# Substitutions in a nanobody against polyhydroxyalkanoic acid synthase

The nanobody covers a surface of Planctomycetota polyhydroxyalkanoic acid synthase where a helix, a connecting loop and an exposed strand edge meet. Nonpolar side chains lie between helix and strand, with acidic ones around them. All structures here are computed, and each outcome reflects a predicted interface, not a measured affinity.

Target sequence, possibly one domain of the enzyme: MPAFKTEVPHSLGKDAATQRLKDFLDRIAEHYKDQISHLEGDWDENVLTFSLTTYGFTITGKLTVEEDAARVEGQLPLAAVAFRGRIEQSIADELRQELERPA

Starting nanobody: QVQLVESGGGLVRPGGSLRLSCAASGSIVIFDTMGWYRQAPGKQRELVARITSGGSTEYADSVKGRFTISRDNAKNAVYLQMNSLKPEDTAVYYCNAKSSGGRFLYYWGQGTQVTVSS

Computed backbone of the complex, before any changes:
Amino acid sequence: MPAFKTEVPHSLGKDAATQRLKDFLDRIAEHYKDQISHLEGDWDENVLTFSLTTYGFTITGKLTVEEDAARVEGQLPLAAVAFRGRIEQSIADELRQELERPA
Amino acid sequence: QVQLVESGGGLVRPGGSLRLSCAASGSIVIFDTMGWYRQAPGKQRELVARITSGGSTEYADSVKGRFTISRDNAKNAVYLQMNSLKPEDTAVYYCNAKSSGGRFLYYWGQGTQVTVSS
Repeated sequence: MPAFKTEVPHSLGKDAATQRLKDFLDRIAEHYKDQISHLEGDWDENVLTFSLTTYGFTITGKLTVEEDAARVEGQLPLAAVAFRGRIEQSIADELRQELERPA
Repeated sequence: QVQLVESGGGLVRPGGSLRLSCAASGSIVIFDTMGWYRQAPGKQRELVARITSGGSTEYADSVKGRFTISRDNAKNAVYLQMNSLKPEDTAVYYCNAKSSGGRFLYYWGQGTQVTVSS
């Protein structure tokens, strides 16, 4: 399975950044409801494991929130490999928006 | 893997009735909210009705008094009784289910066509 990976720096610390990202999937589901058929997520402390189905293909991944960065790594089906860079950038943009949002 | 399966759509004359059903197959989870949305050609998907696990309901203004949502938590199913149907109700109707307690779950069905025409 092709991999994807991205990282977004932050200065909030692990706990504050994790709390900020708790509703991240809910926001994604709402913003992209016409494009997503399935979205699942499970937080274990500072780690979110997720699965997303869009346009008939499934992306899986893990978001790890660390003291100075939020890191995402995951798997793409072969059919989506041409979009790896766009997927990485989109995830990074959404994370940055959440982490840089005024408290 | 959980799948939402809609049924009950079809062709009906104005003034007629249809009953839509949607069942979640797979994991046995009682969703916080289940509901129905619809999308007509050239329009955005809009809420029709939604119902919480406790039975609280919300309806779009355009369907109040004509449509009734209900759910069966034991069957993990949601229903939409549609009465006094109008041509304006023509759309693809989508089932939605969401839970955010503990694990985040958010699913859409593939849709069922409702056509109201003479």

Numbering is sequential along each chain, not by an antibody scheme. The binder's CDR3 loop runs along the target strand, with binder Phe104, Tyr106 and framework Trp108 forming backbone hydrogen bonds to target Gly41, Leu39 and Ser37, respectively. Binder Arg45, Lys98 and Arg103 form salt bridges with target Asp34, Asp26 and Glu40, in that order.

Each trial modifies the best design so far, called the template. All substitutions are in the binder, and in CDR3 unless noted.

## Y106F/Y107G

Binder Tyr106 rests against target Ala29 and Leu39, while binder Tyr107 touches target His38 and Glu40 and hydrogen-bonds to the latter. By the model, the variant is more likely to bind, and it becomes the template.

Phe106 keeps the old contacts and adds target Lys33 and Ile36, whereas Gly107 only grazes target Ser37 and His38. Binder Trp108 gains a hydrogen bond to the backbone of target Ile36, and binder Arg103 leaves target Asp42. A ring without a hydroxyl may settle better among nonpolar groups, although either substitution could be responsible.

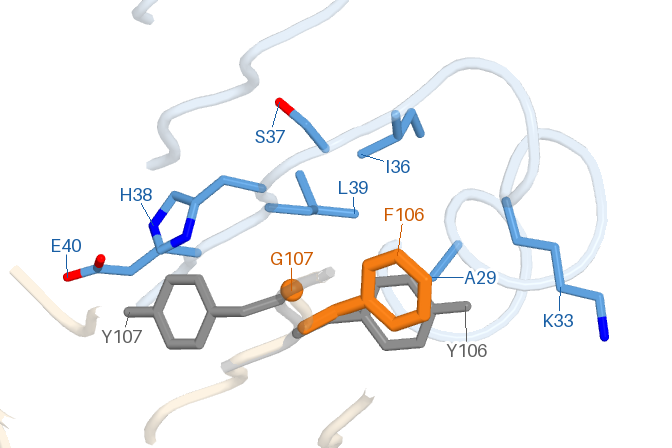
Y106F/Y107G near target Ala29, Lys33, Ile36, Leu39 and Glu40, with old side chains gray, new ones orange and target residues blue. Only one of the repeated predictions is pictured each time, with dashes for its possible hydrogen bonds; the description keeps to bonds found in a majority of the models.

## F104L/F106D

Binder Phe104 contacts target Leu25, Asp26, Ala29, Leu39 and Gly41, and binder Phe106 covers the adjoining patch. Predicted binding becomes far less likely, and the template stays.

The model cannot place the variant reliably. Leucine offers less surface than phenylalanine, and aspartate would bring a charge onto a largely nonpolar patch.

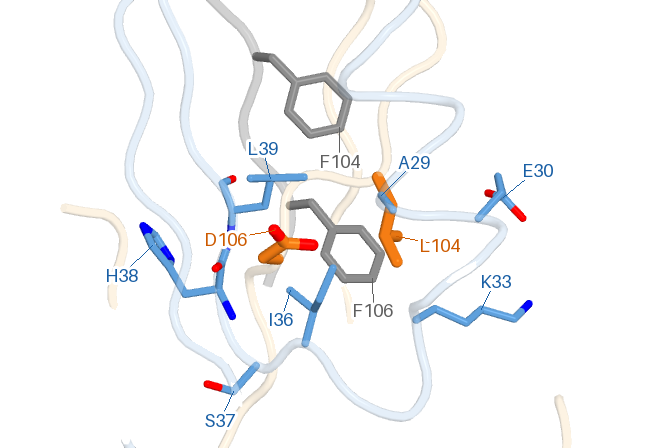
F104L/F106D laid onto the template's pose, near target Ala29, Lys33, Ile36 and Leu39.

## S100E/G102Y/F104R/L105A

Binder Ser100 brushes target Asp26, and Gly102 shares a backbone hydrogen bond with target Trp43. Binder Phe104 lies between helix and strand, and Leu105 leans on target Glu40. The model judges this variant much less likely to bind.

No dependable pose emerges. Glu100 may repel target Asp26, and Arg104 probably suits target Leu25 and Leu39 poorly.

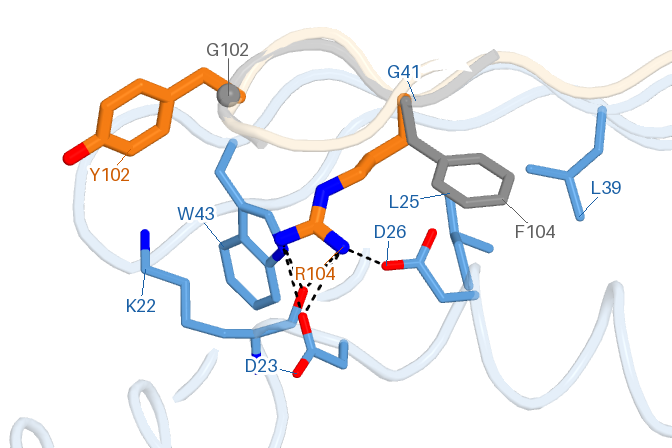
F104R and G102Y near target Leu25, Asp26, Leu39, Gly41 and Trp43.

## R103S/F106E

Binder Arg103 pairs with target Glu40, while Phe106 touches target Ala29, Lys33, Ile36 and Leu39. The modelled likelihood of binding falls sharply.

The complex is too uncertain to assign contacts. Removing a positive charge and adding a negative one plausibly works against this acidic surface, as would losing the ring.

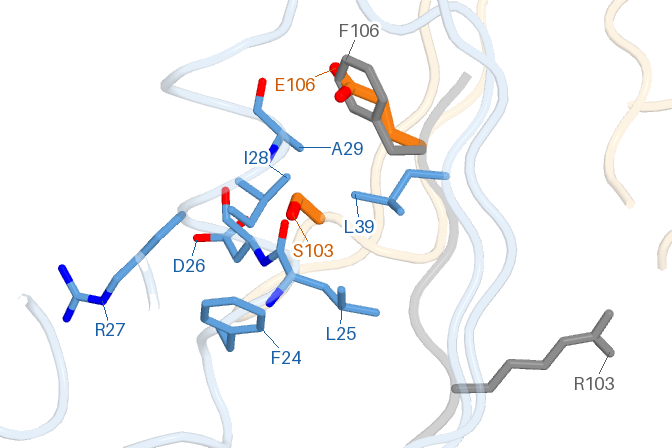
R103S/F106E superimposed on the template's pose, near target Leu25, Asp26, Ala29 and Leu39.

## R103G/L105T

Binder Arg103 and Leu105 both engage target Glu40, one by charge and the other by packing. With both replaced, the design is far less likely to bind in the model.

Its placement is unresolved even though both CDR3 phenylalanines remain. The contacts around target Glu40 may therefore matter, or the loop may hold its strand shape less well with Gly103.

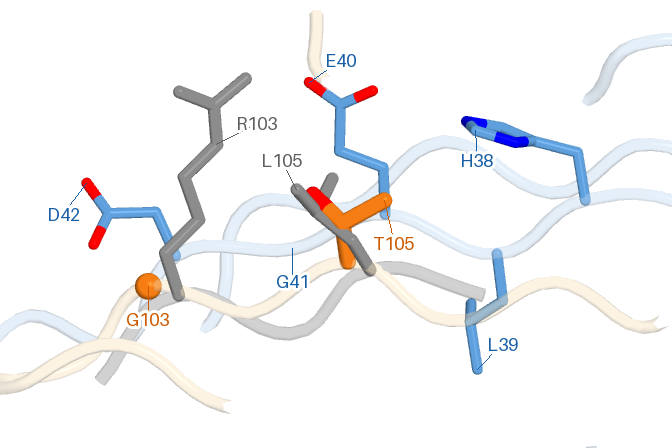
R103G/L105T beside target His38, Leu39, Glu40, Gly41 and Asp42.

## T33I/F106Y

Binder Thr33, in CDR1, has no consistent target contact, while Phe106 spans target Ala29, Lys33, Ile36 and Leu39. This variant is predicted to be much less likely to bind.

Ile33 makes no consistent contact either. Tyr106 keeps the backbone bond to target Leu39 but misses target Lys33, as it does in the starting design. Its hydroxyl may be awkward here, but so small a contact change hardly explains the large drop, and an indirect effect of T33I remains possible.

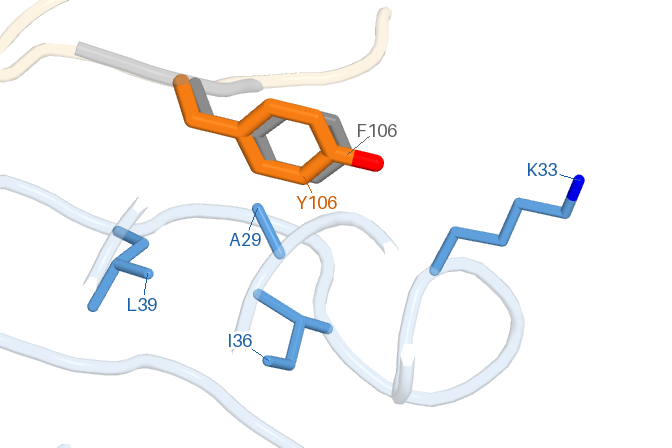
F106Y among target Ala29, Lys33, Ile36 and Leu39.

## S100N/R103F/L105M/F106R

Binder Ser100 sits at the edge of target Asp26, Arg103 and Leu105 meet target Glu40, and Phe106 reaches target Ala29 and Ile36. Binding is far less likely by the model.

No pose can be trusted. Phe103 cannot form a salt bridge, and flexible, charged Arg106 is probably a poor stand-in for a ring.

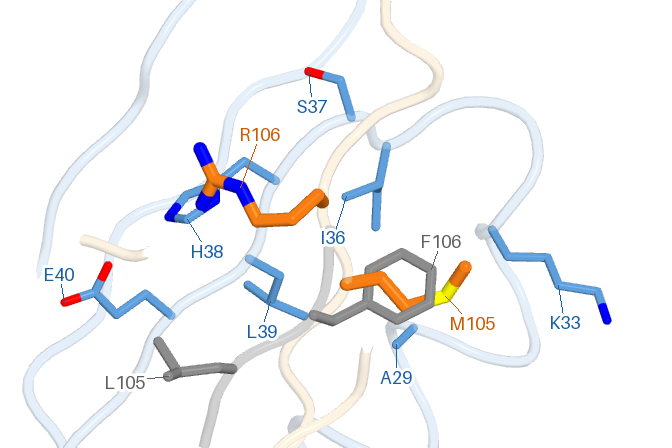
F106R and L105M overlaid on the template's pose, near target Ala29, Ile36, Leu39 and Glu40.

## S100M/F104S

Binder Ser100 scarcely contacts target Asp26, whereas Phe104 lies against both that residue and target Leu25, Ala29, Leu39 and Gly41. The prediction shifts strongly toward less likely binding.

The variant finds no settled position. Ser104 would leave a broad nonpolar surface uncovered, making it the likelier cause, though Met100 may contribute.

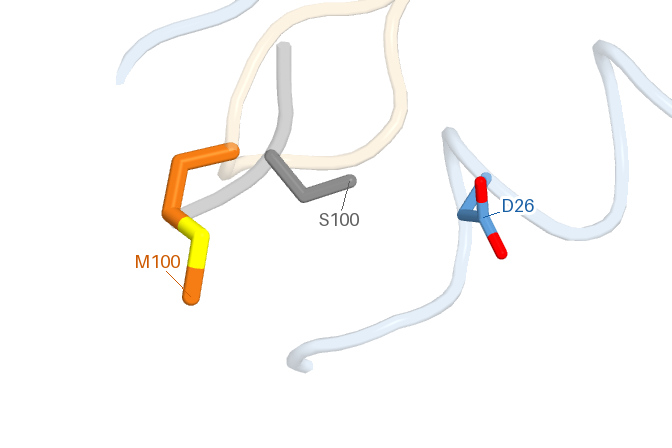
S100M laid onto the template's pose, beside target Asp26.

## S100R/G102K/R103S/F106Y

Binder Ser100 skims target Asp26, Gly102 bonds to the backbone of target Trp43, Arg103 pairs with target Glu40, and Phe106 covers the patch around target Ile36. The model rates the variant far less likely to bind.

Polar contacts do form: Arg100 makes a salt bridge with target Asp26, Lys102 makes one with target Asp42 while still bonding to Trp43, and Ser103 hydrogen-bonds to Asp42. However, the Glu40 salt bridge is gone, and Tyr106 packs only against target Ala29, though its backbone bond persists. Binder Phe104 loses target Ala29, and binder Trp108 loses its bonds to target Lys33 and Ile36. New peripheral salt bridges apparently cannot offset these losses.

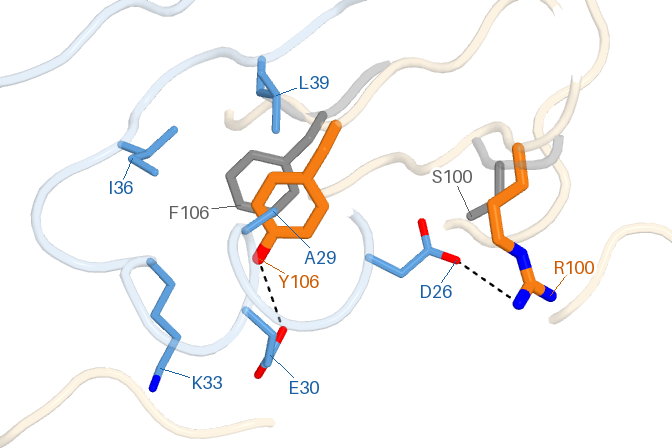
F106Y and S100R near target Asp26, Ala29, Lys33, Ile36 and Leu39.

## G102A/F104S/F106P/G107R

Binder Gly102, Phe104 and Phe106 make backbone bonds to target Trp43, Gly41 and Leu39, respectively, and Gly107 lightly touches target Ser37 and His38. The computed chance of binding is much lower.

The model offers no credible arrangement. Both phenylalanine rings are gone, and proline lacks the amide hydrogen used in strand pairing, which probably compounds the loss.

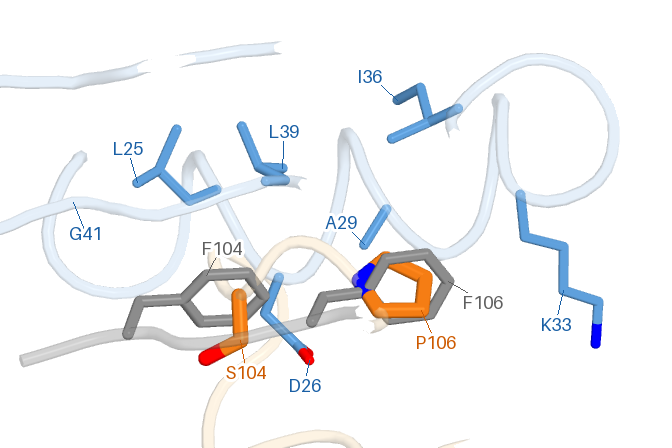
F104S and F106P on the template's pose, near target Leu25, Ala29, Ile36, Leu39 and Gly41.

## K98R/G102Q/F104V/L105E

Binder Lys98 pairs with target Asp26, Gly102 bonds to target Trp43, Phe104 bridges helix and strand, and Leu105 touches target Glu40. By the model, this combination is far less likely to bind.

Its pose is uncertain. Arg98 preserves the charge, so suspicion falls more on Val104, perhaps too short to reach the helix, and on Glu105, which may repel target Glu40.

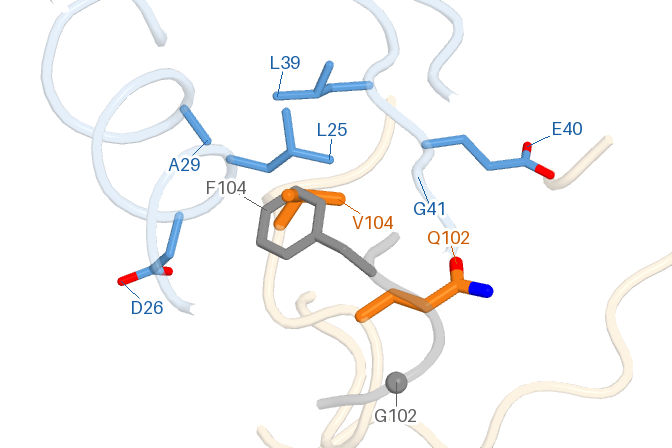
F104V and G102Q overlaid on the template's pose, near target Leu25, Asp26, Leu39 and Gly41.

## S100K/G102S/F104S/F106L

Binder Ser100 and Gly102 lie by target Asp26 and Trp43, while Phe104 and Phe106 share target Ala29 and Leu39. Modelled binding becomes much less likely.

No reliable complex results. Serine and leucine probably cover too little of the groove between helix and strand, whatever Lys100 might gain from target Asp26.

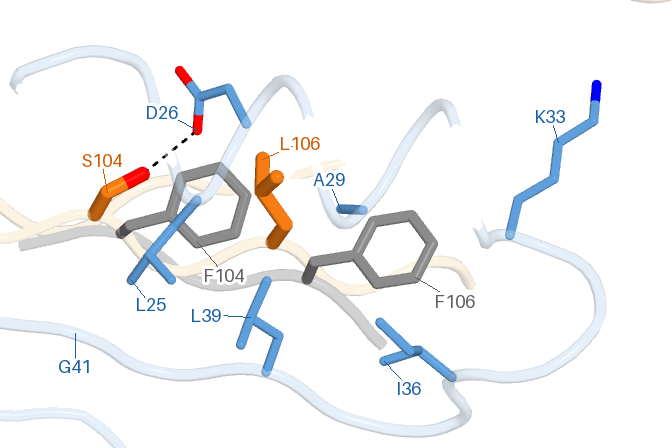
F106L and F104S near target Leu25, Ala29, Ile36 and Leu39.

## K98D/R103Y

Binder Lys98 and Arg103 form salt bridges with target Asp26 and Glu40. Replacing them leaves a design that is far less likely to bind, according to the model.

The nanobody has no well-defined position. Neither salt bridge can survive, and Asp98 would face a like charge, suggesting that the rings alone are insufficient.

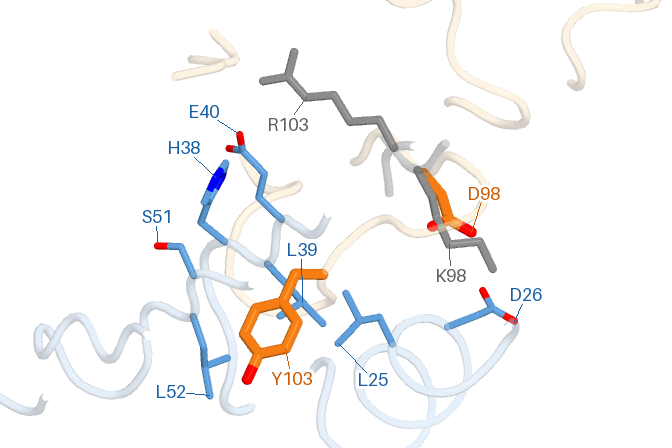
K98D/R103Y superimposed on the template's pose, near target Asp26, His38, Leu39 and Glu40.

## K98R/S100N/G102S/F106W

Binder Lys98 pairs with target Asp26, which Ser100 only brushes. Binder Gly102 bonds to target Trp43, and Phe106 touches target Ala29, Lys33, Ile36 and Leu39. The model finds this variant more likely to bind, so it replaces the template.

Arg98 keeps the salt bridge, and Asn100 adds a hydrogen bond to the same aspartate. Trp106 retains all the phenylalanine's contacts, including the backbone bond. Ser102 gives up target Trp43 and grazes Asp42, while binder Phe104 loses target Ala29. A broader ring and fuller bonding to Asp26 could explain the gain, but neither is tested alone. Arg98, Asn100 and Ser102 each appear in earlier rejected variants, whose other substitutions now look more culpable.

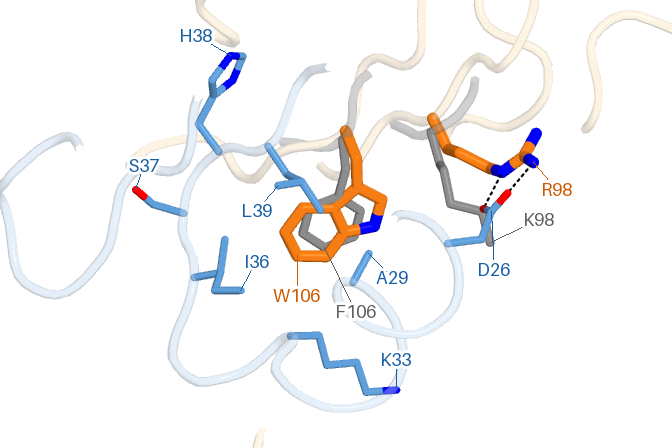
F106W and K98R near target Asp26, Ala29, Lys33, Ile36 and Leu39.

## S102R/F104G

Binder Ser102 has only a glancing contact with target Asp42, while Phe104 touches target Leu25, Asp26, Leu39 and Gly41. The variant is predicted to be far less likely to bind than the new template.

No convincing pose remains. Glycine removes the side chain at 104, a loss that Trp106 and the added positive charge apparently cannot cover.

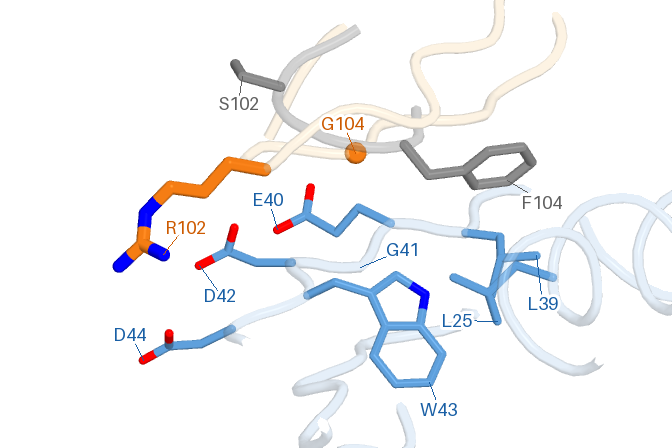
S102R/F104G near target Leu25, Leu39, Gly41, Asp42 and Trp43.

## N100W/G107K

Binder Asn100 hydrogen-bonds to target Asp26, and Gly107 passes close to target Ser37 and His38. In the model, the likelihood of binding drops steeply.

The pose is indeterminate, and the cause unclear. Bulky Trp100 may disrupt the bonding to Asp26. Lys107 could also interfere, though size alone is a weak explanation, since the starting design accommodates tyrosine there.

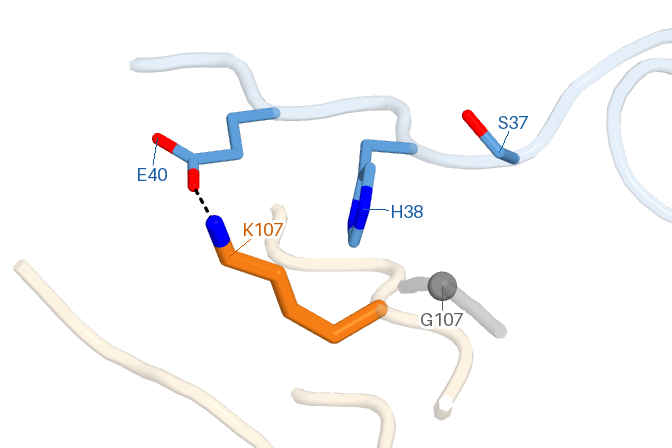
G107K beside target Ser37, His38 and Glu40.

## R103K/F104K

Binder Arg103 pairs with target Glu40, and Phe104 rests against target Leu25 and Leu39. This pair of substitutions makes predicted binding much less likely.

The model settles on no clear pose. Lys103 preserves the charge, so the likelier problem is Lys104, which puts a charged chain in place of a nonpolar ring.

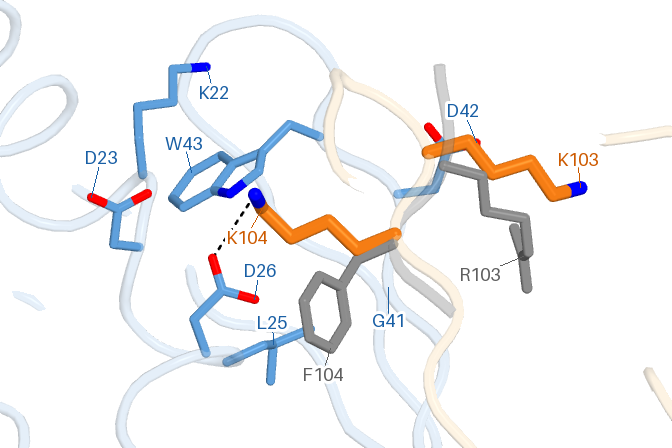
R103K/F104K near target Leu25, Asp26, Gly41 and Asp42.

## What the target wants from a binder

The best design carries K98R/S100N/G102S/Y106W/Y107G. It has a confidently modelled interface and is predicted to be far more likely to bind than the starting nanobody.

Its sequence: QVQLVESGGGLVRPGGSLRLSCAASGSIVIFDTMGWYRQAPGKQRELVARITSGGSTEYADSVKGRFTISRDNAKNAVYLQMNSLKPEDTAVYYCNARSNGSRFLWGWGQGTQVTVSS

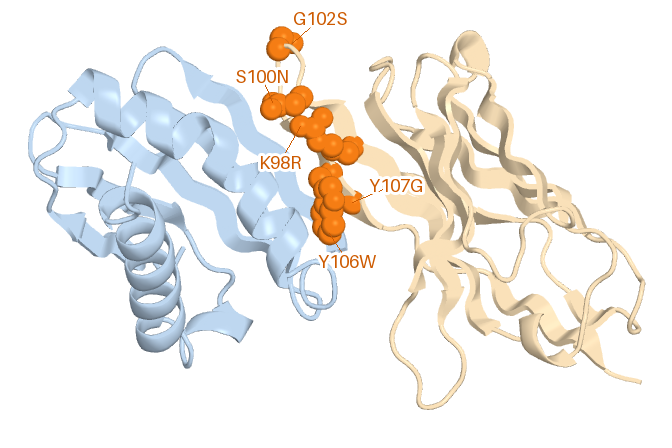
The final complex, with the target pale blue, the binder pale orange and side chains that differ from the start as orange spheres.

The predictions favor a binder that pairs its backbone with the target strand, through positions 104, 106 and 108, and lays aromatic rings between that strand and the helix. Phe104 covers target Leu25 and Leu39, and every variant replacing it fares far worse, although always with other substitutions present. At 106, tryptophan or phenylalanine reaches target Ala29, Lys33, Ile36 and Leu39, while tyrosine covers less.

Around this core, the model favors complementing the target's acids. Binder Arg98 and Asn100 engage target Asp26, and binder Arg103 and Leu105 engage target Glu40. Small residues at 102 and 107 suffice, and framework Gln1 adds a hydrogen bond to target His38.

The predictions argue against small, aliphatic or charged replacements for either ring, proline in the paired strand, acidic residues facing target Asp26 or Glu40, and peripheral salt bridges gained at the expense of core packing.